Fitting a minibinder to an HD domain-containing protein

The surface this binder covers is a mostly helical patch on an HD domain-containing protein from Actinomycetota. Leucines, valines and a phenylalanine give the patch an oily middle, and charged side chains, many of them positive, line its rim. The binder is a 77-residue minibinder with three helices, all of which reach the target.

Target sequence: MEEIERQWVHSVLSLGEFDLWNKMMVQDRRHSVLVGRRFVKYRPTASHVEIAGALLHDVGKSASRLGTLARVFATLVGPRTKRLRQYHNHENIGAEMLRSIGSDEITISMVEGSCVSGLKDALDRADDI

Starting binder sequence: SDDEGVLTPDEIRRREAIAMAAIREASIDHSPSQVLGLIESMAARAFAENRDSPASMKYLRQLRPVFARAFDKVVAE

Every structure, gain, loss and tie described here comes from computation rather than measurement. Each round makes one or more replacements in the baseline, meaning the best binder so far.

1. The E11->M/R15->E variant changes binder helix 1, where E11 forms a salt bridge with target R80, and R15 rests on target L76 with its positive charge near R80. Would it be predicted to bind less well than the starting design? No, about as well, so the baseline stays. M11 only grazes R80, and E15 still rests on L76. Losing an attraction may offset removing a repulsion, though the pair cannot be separated here.

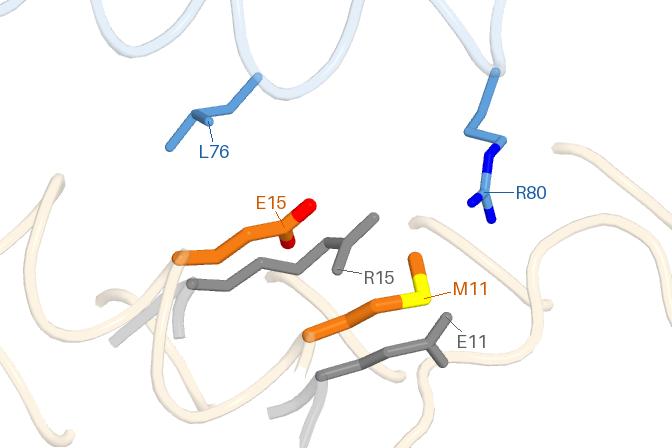
E11->M/R15->E beside target L76 and R80, with old side chains in gray, new ones in orange and target residues in blue. Only one of the repeated predictions is pictured each time, with dashes for its possible hydrogen bonds; a bond that most other predictions lack is treated as absent in the text.

2. Binder D29, at the end of helix 1, lies against target R65 and forms a salt bridge with it. Is D29->R worth pursuing? Not for predicted binding, which is unchanged, and D29 stays. The arginine loses the bridge but touches both R65 and target K23, with a backbone hydrogen bond to the latter. These contacts plausibly make up for the lost charge pair.

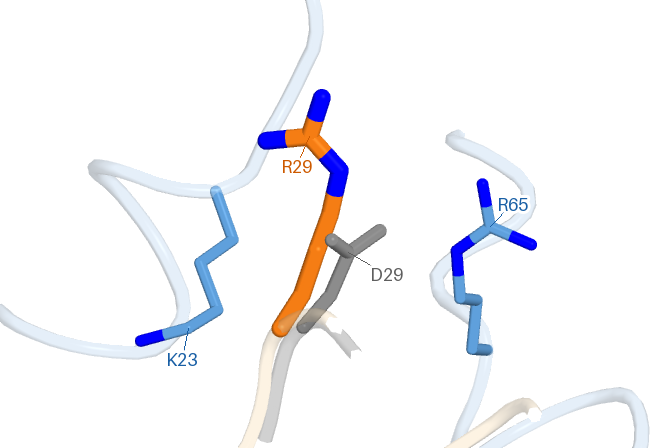
D29->R with target K23 and R65.

3. In helix 2, binder S41 hydrogen-bonds to target E96 and sits against target S100. Is S41->K expected to bind worse? Yes, far worse, and it is dropped. The variant has no reliable modelled position on the target. Lysine might seem a good partner for glutamate, but this spot probably has room only for a short side chain.

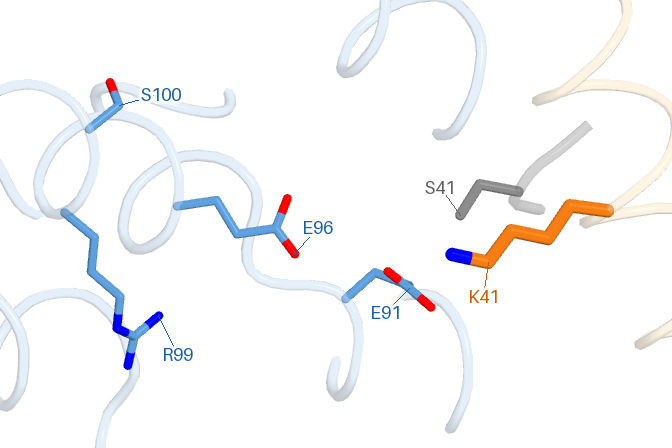
S41->K with target E91, E96, R99 and S100.

4. Binder I28, in helix 1, leans on target R65, while H30, in the following loop, touches target K23 and L66. Would I28->E/H30->Y be predicted to bind less well than the baseline? No, it is predicted to bind better, and both replacements carry forward. E28 forms a salt bridge with R65, as binder E25 loses its own. Y30 keeps the histidine's partners and also reaches target L20. The new charge pairing and the larger ring could each help, and this round cannot divide the credit.

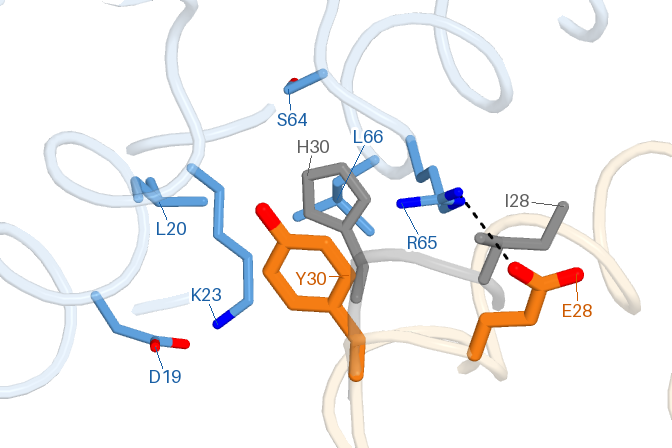
I28->E/H30->Y with target D19, L20, K23, S64, R65 and L66.

5. Binder E49, late in helix 2, only brushes target R83 and Q86. Is E49->Q worth pursuing? No, its predicted binding is worse, so E49 stays. Q49 makes a backbone hydrogen bond to R83 but carries no charge. The glutamate may be useful for its attraction to this positive stretch of the target, which needs no tight contact.

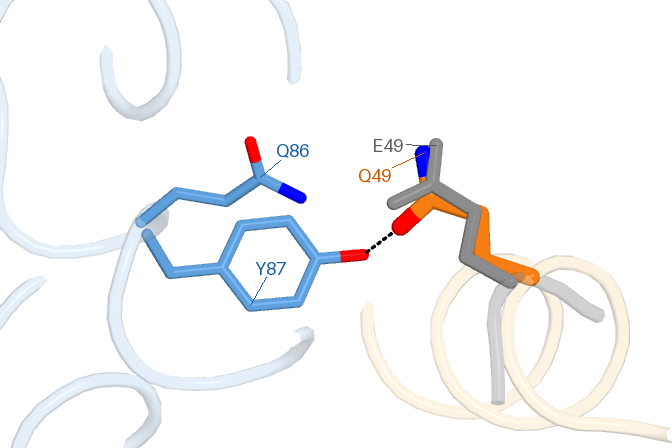
E49->Q with target Q86 and Y87.

6. Binder A46, also in helix 2, makes glancing contact with target Y87. Is A46->L expected to bind worse? Yes, by a wide margin, and the alanine stays. No dependable bound arrangement emerges. Although the surrounding target residues are hydrophobic, the helix probably lies too close to them to admit a leucine.

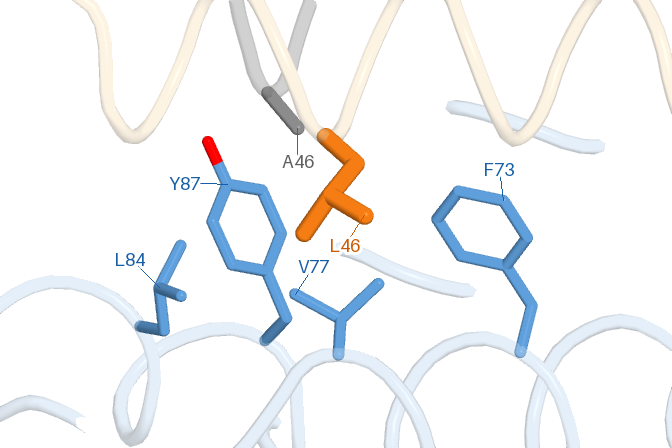
A46->L laid onto the earlier design's pose, with target F73, V77, L84 and Y87.

7. In the binder's loop, Y30 lies against target L20, K23 and L66. Would Y30->I be predicted to bind less well than the baseline? Yes, much less well, so Y30 remains. Isoleucine keeps only L66. Elsewhere, binder Q34 loses its hydrogen bond to target D19, and binder I39 and A43 come away from target L69 and F73, respectively. A ring seems to span this site as a shorter, branched side chain cannot, and may help seat helix 2.

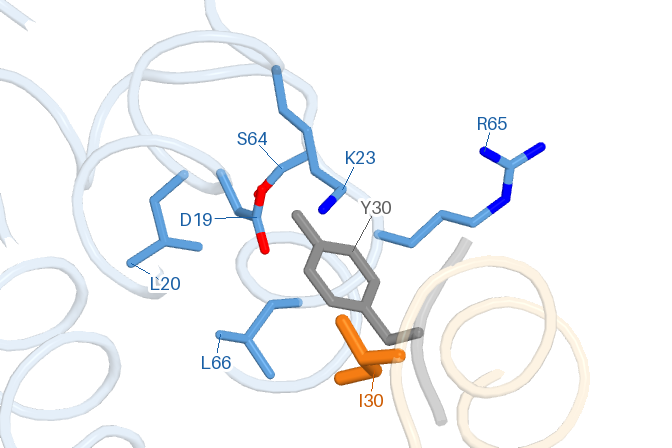
Y30->I with target D19, L20, K23, S64, R65 and L66.

8. Binder Q34, early in helix 2, hydrogen-bonds to target D19. Is Q34->F worth pursuing? No, it is predicted to bind far worse and is set aside. The variant cannot be placed on the target with confidence. Phenylalanine cannot supply the hydrogen bond, and a bulky nonpolar ring is likely a poor neighbor for aspartate.

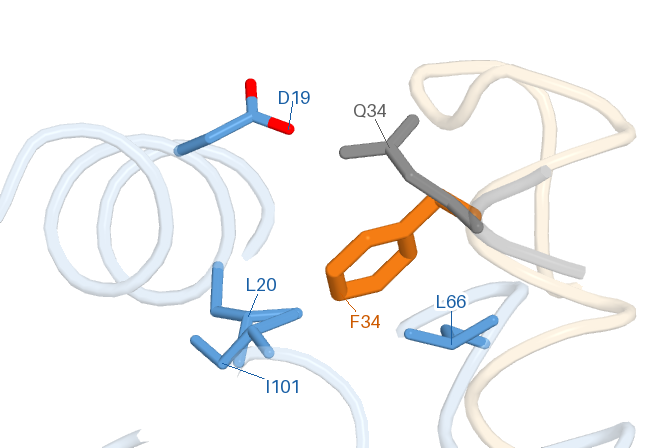
Q34->F laid onto the earlier design's pose, with target D19, L20, L66 and I101.

9. Back in helix 1, binder R15 rests on target L76, close to the like charge of target R80. Is R15->K expected to bind worse? No, better, and K15 joins the baseline. It keeps the L76 contact without the close approach to R80, and binder A46 now meets target F73. Reduced repulsion may contribute. Glutamate also removed that repulsion in round 1 without a gain, but there the binder gave up its E11 salt bridge at the same time.

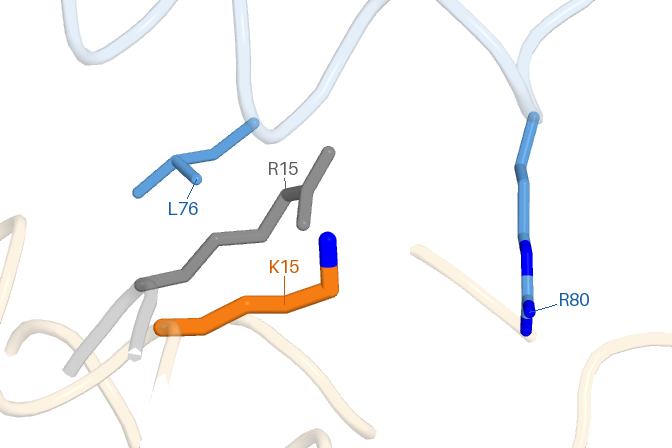
R15->K with target L76 and R80.

10. Binder L7, in the opening loop, skims target R80, while L38, in helix 2, sits among target L66, E96 and M97. Would L7->Q/L38->T be predicted to bind less well than the baseline? Yes, far less well, and neither replacement is kept. There is no trustworthy model of the complex. A small, polar threonine may leave the leucine's space underfilled, but the replacement at binder position 7 could also matter.

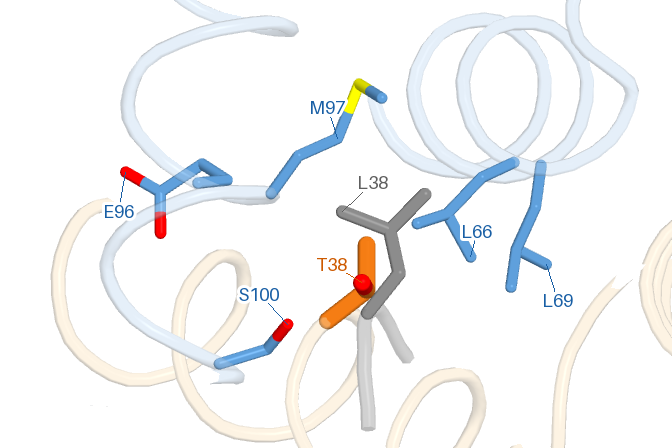
L38->T with target L66, L69, E96, M97 and S100.

11. Binder I18, in helix 1, presses against target L76. Is I18->Q worth pursuing? Not for binding, which is predicted to stay about level, so I18 remains. Glutamine only brushes target V72 and L76, while binder Y30 picks up target A63 and binder N50 picks up target K82. Those additions may balance the looser fit at position 18.

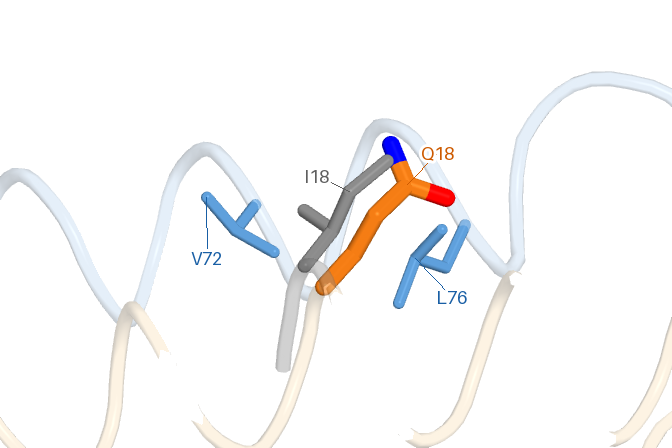
I18->Q with target V72 and L76.

12. Binder L38 contacts target L66, E96 and M97 from helix 2. Is L38->F expected to bind worse? No, far better, and this variant becomes the baseline. The ring keeps those partners and extends to target L69 and A70. Binder M42 gains a backbone hydrogen bond to E96, although binder A26 loses touch with L69. The likely explanation is a largely hydrophobic pocket that leucine only partly fills and a broad, flat ring fills more completely.

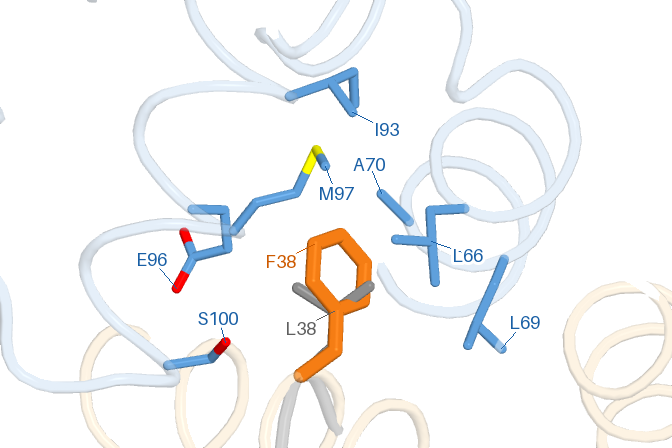
L38->F with target L66, L69, A70, I93, E96, M97 and S100.

13. Binder A22, in helix 1, touches target L69 and V72, and binder F38 sits among target L66, L69, A70, E96 and M97. Would A22->Q/F38->Y be predicted to bind less well than the baseline? Yes, much less well, and both are discarded. Q22 keeps the alanine's partners, and Y38 hydrogen-bonds to the backbone of L66 but loses L69. Binder E25 also parts from target R65, and binder A43 and A46 from target F73. Either the added hydroxyl or the longer glutamine may shift the binder, at a cost the new hydrogen bond does not repay.

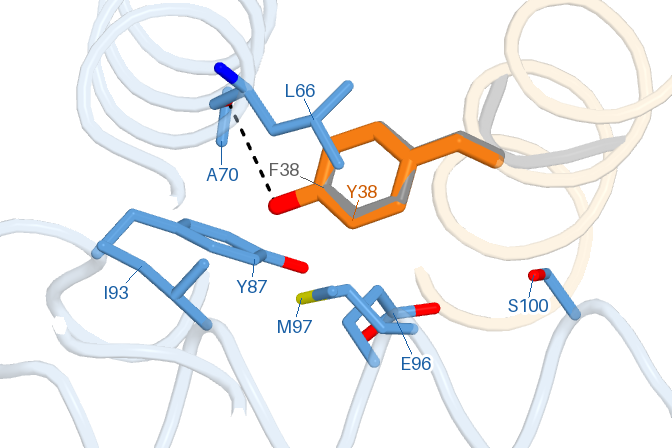
F38->Y with target L66, A70, Y87, I93, E96, M97 and S100.

14. In helix 3, binder S56 hydrogen-bonds to the backbone of target R80. Is S56->N worth pursuing? Not for predicted binding, which hardly moves, and S56 stays. Asparagine lies against R80 without that bond. The binder also loses the contacts of E25 with target R65 and F38 with target L69, along with the hydrogen bond from Q34 to target D19. The contacts do not explain why these losses cost so little.

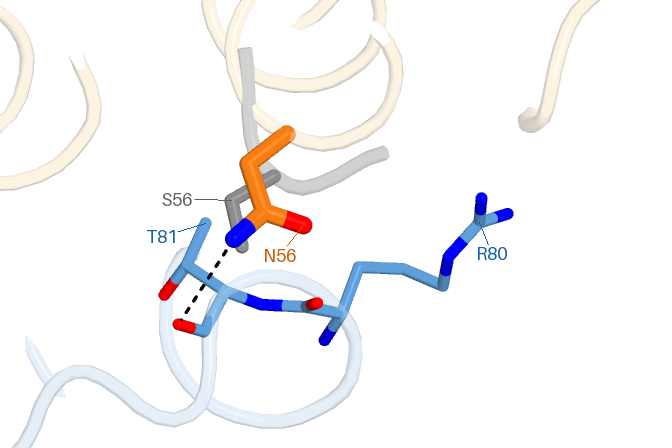
S56->N with target R80 and T81.

15. Binder V35, in helix 2, just reaches target L69. Is V35->I expected to bind worse? No, about equally, and the baseline holds. Isoleucine touches L69 just as lightly, while binder F38 loses its L69 contact and binder M42 its backbone hydrogen bond to target E96. The extra carbon apparently finds nothing useful to fill.

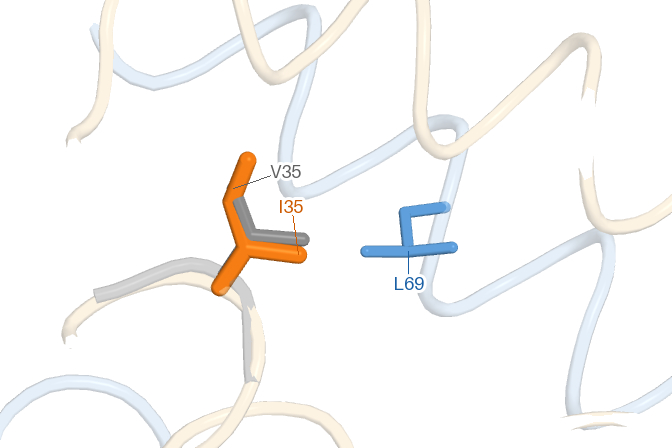
V35->I with target L69.

16. In the current baseline, binder E49 in helix 2 rests against target R83, and binder L63 in helix 3 against target V77. Would E49->A/L63->Y be predicted to bind less well? Yes, far less well, so neither is adopted. The modelled binder finds no convincing placement. Removing the negative charge may hurt, as round 5 suggests, and tyrosine may crowd V77, but their effects cannot be told apart.

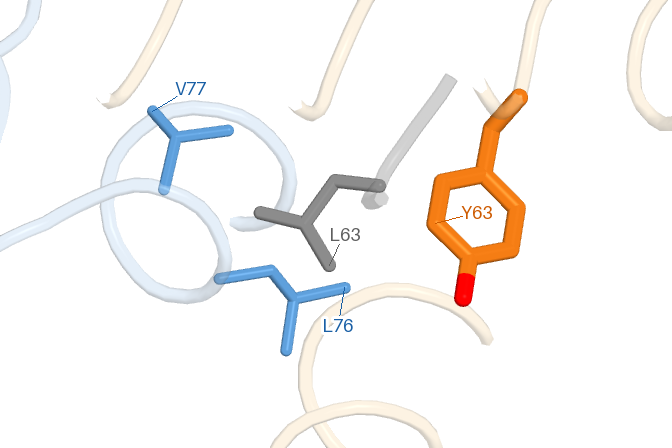
L63->Y laid onto the earlier design's pose, with target L76 and V77.

17. Binder A55, in helix 3, has no consistent contact with the target. Is A55->S worth pursuing? Not for binding, where the prediction is essentially unchanged, and A55 stays. Serine makes no lasting contact either, so its hydroxyl presumably has no partner on the target.

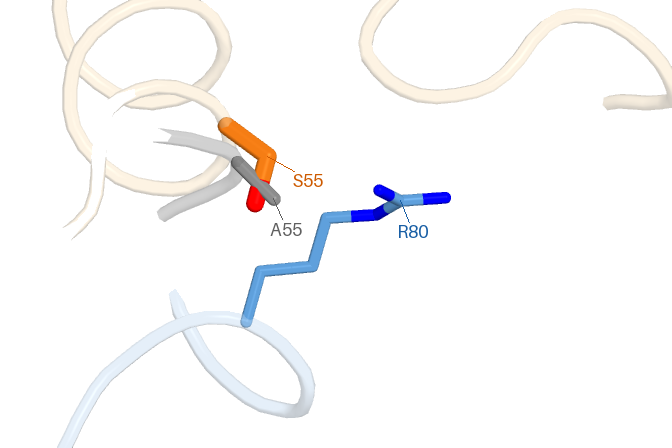
A55->S with target R80.

18. Binder R45, in helix 2, forms a salt bridge with target E96 while lying against the like-charged target R99. Is R45->Y expected to bind worse? Yes, far worse, and R45 is retained. Tyrosine turns to target R83 and Y87 instead. Binder S41 and A43 lose target S100 and F73, respectively, binder M42 gains target L69, and binder N50 moves from target T81 to R80. The salt bridge probably helps hold helix 2 in register, which would outweigh any repulsion from R99.

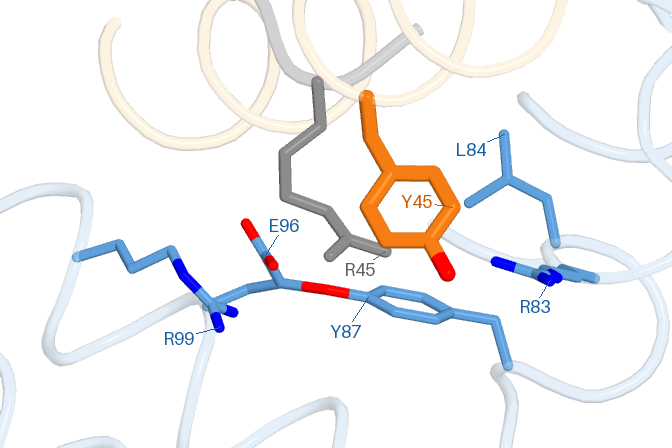
R45->Y with target R83, L84, Y87, E96 and R99.

19. Binder A19, in helix 1, grazes target L76, while binder F38 contacts target L66, L69, A70, E96 and M97. Would A19->G/F38->Q be predicted to bind less well than the baseline? Yes, by a large margin, and the baseline stands. The bound structure is too uncertain to read contacts from. Glutamine may suit the oily pocket poorly, and glycine tends to loosen helices, so either or both could be responsible.

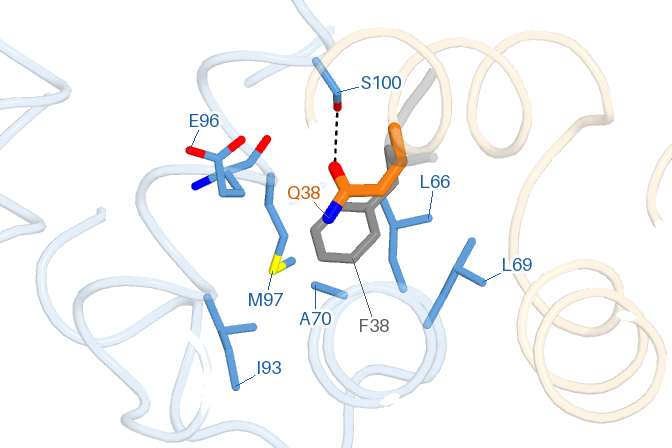
F38->Q with target L66, L69, A70, I93, E96, M97 and S100.

The best design overall is the one from round 12, carrying R15->K/I28->E/H30->Y/L38->F. It is predicted to bind far better than the starting design, and its interface is modelled with confidence.

Final binder sequence: SDDEGVLTPDEIRRKEAIAMAAIREASEDYSPSQVLGFIESMAARAFAENRDSPASMKYLRQLRPVFARAFDKVVAE

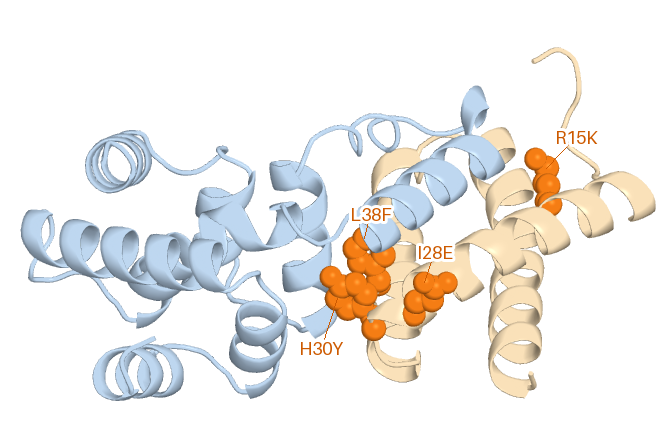
The whole final complex, with the target in pale blue, the binder in pale orange and the side chains that differ from the start as orange spheres.

What does this target want from a binder? The predictions favor a well-seated helix 2, with phenylalanine at binder position 38 filling the pocket formed by target L66, L69, A70, E96 and M97. Around it, binder I39, M42, A43 and A46 cover the hydrophobic stretch that includes target L69 and F73. Binder Y59, L60, L63 and F67 extend that cover over target L76 and V77, although none was tested alone.

At the rim, the predictions favor tyrosine at binder position 30, glutamine at 34 for target D19, and a small serine at 41 and an arginine at 45 for target E96. They also prefer glutamate at 49 near target R83, and lysine over arginine at 15. Glutamate at binder position 28 pairs with target R65, though its benefit appears only in combination with Y30. The replacements tried at binder positions 18, 29, 35, 55 and 56 make little predicted difference.

The predictions argue against extra bulk at binder positions 41 and 46, swapping the ring at 30 for a branched side chain, neutralizing 49, and trading the polar partners at 34 and 45 for aromatics. Every variant with a more polar residue at 38 also fares far worse, though each carries a second replacement, so a nonpolar ring is the best-supported choice there.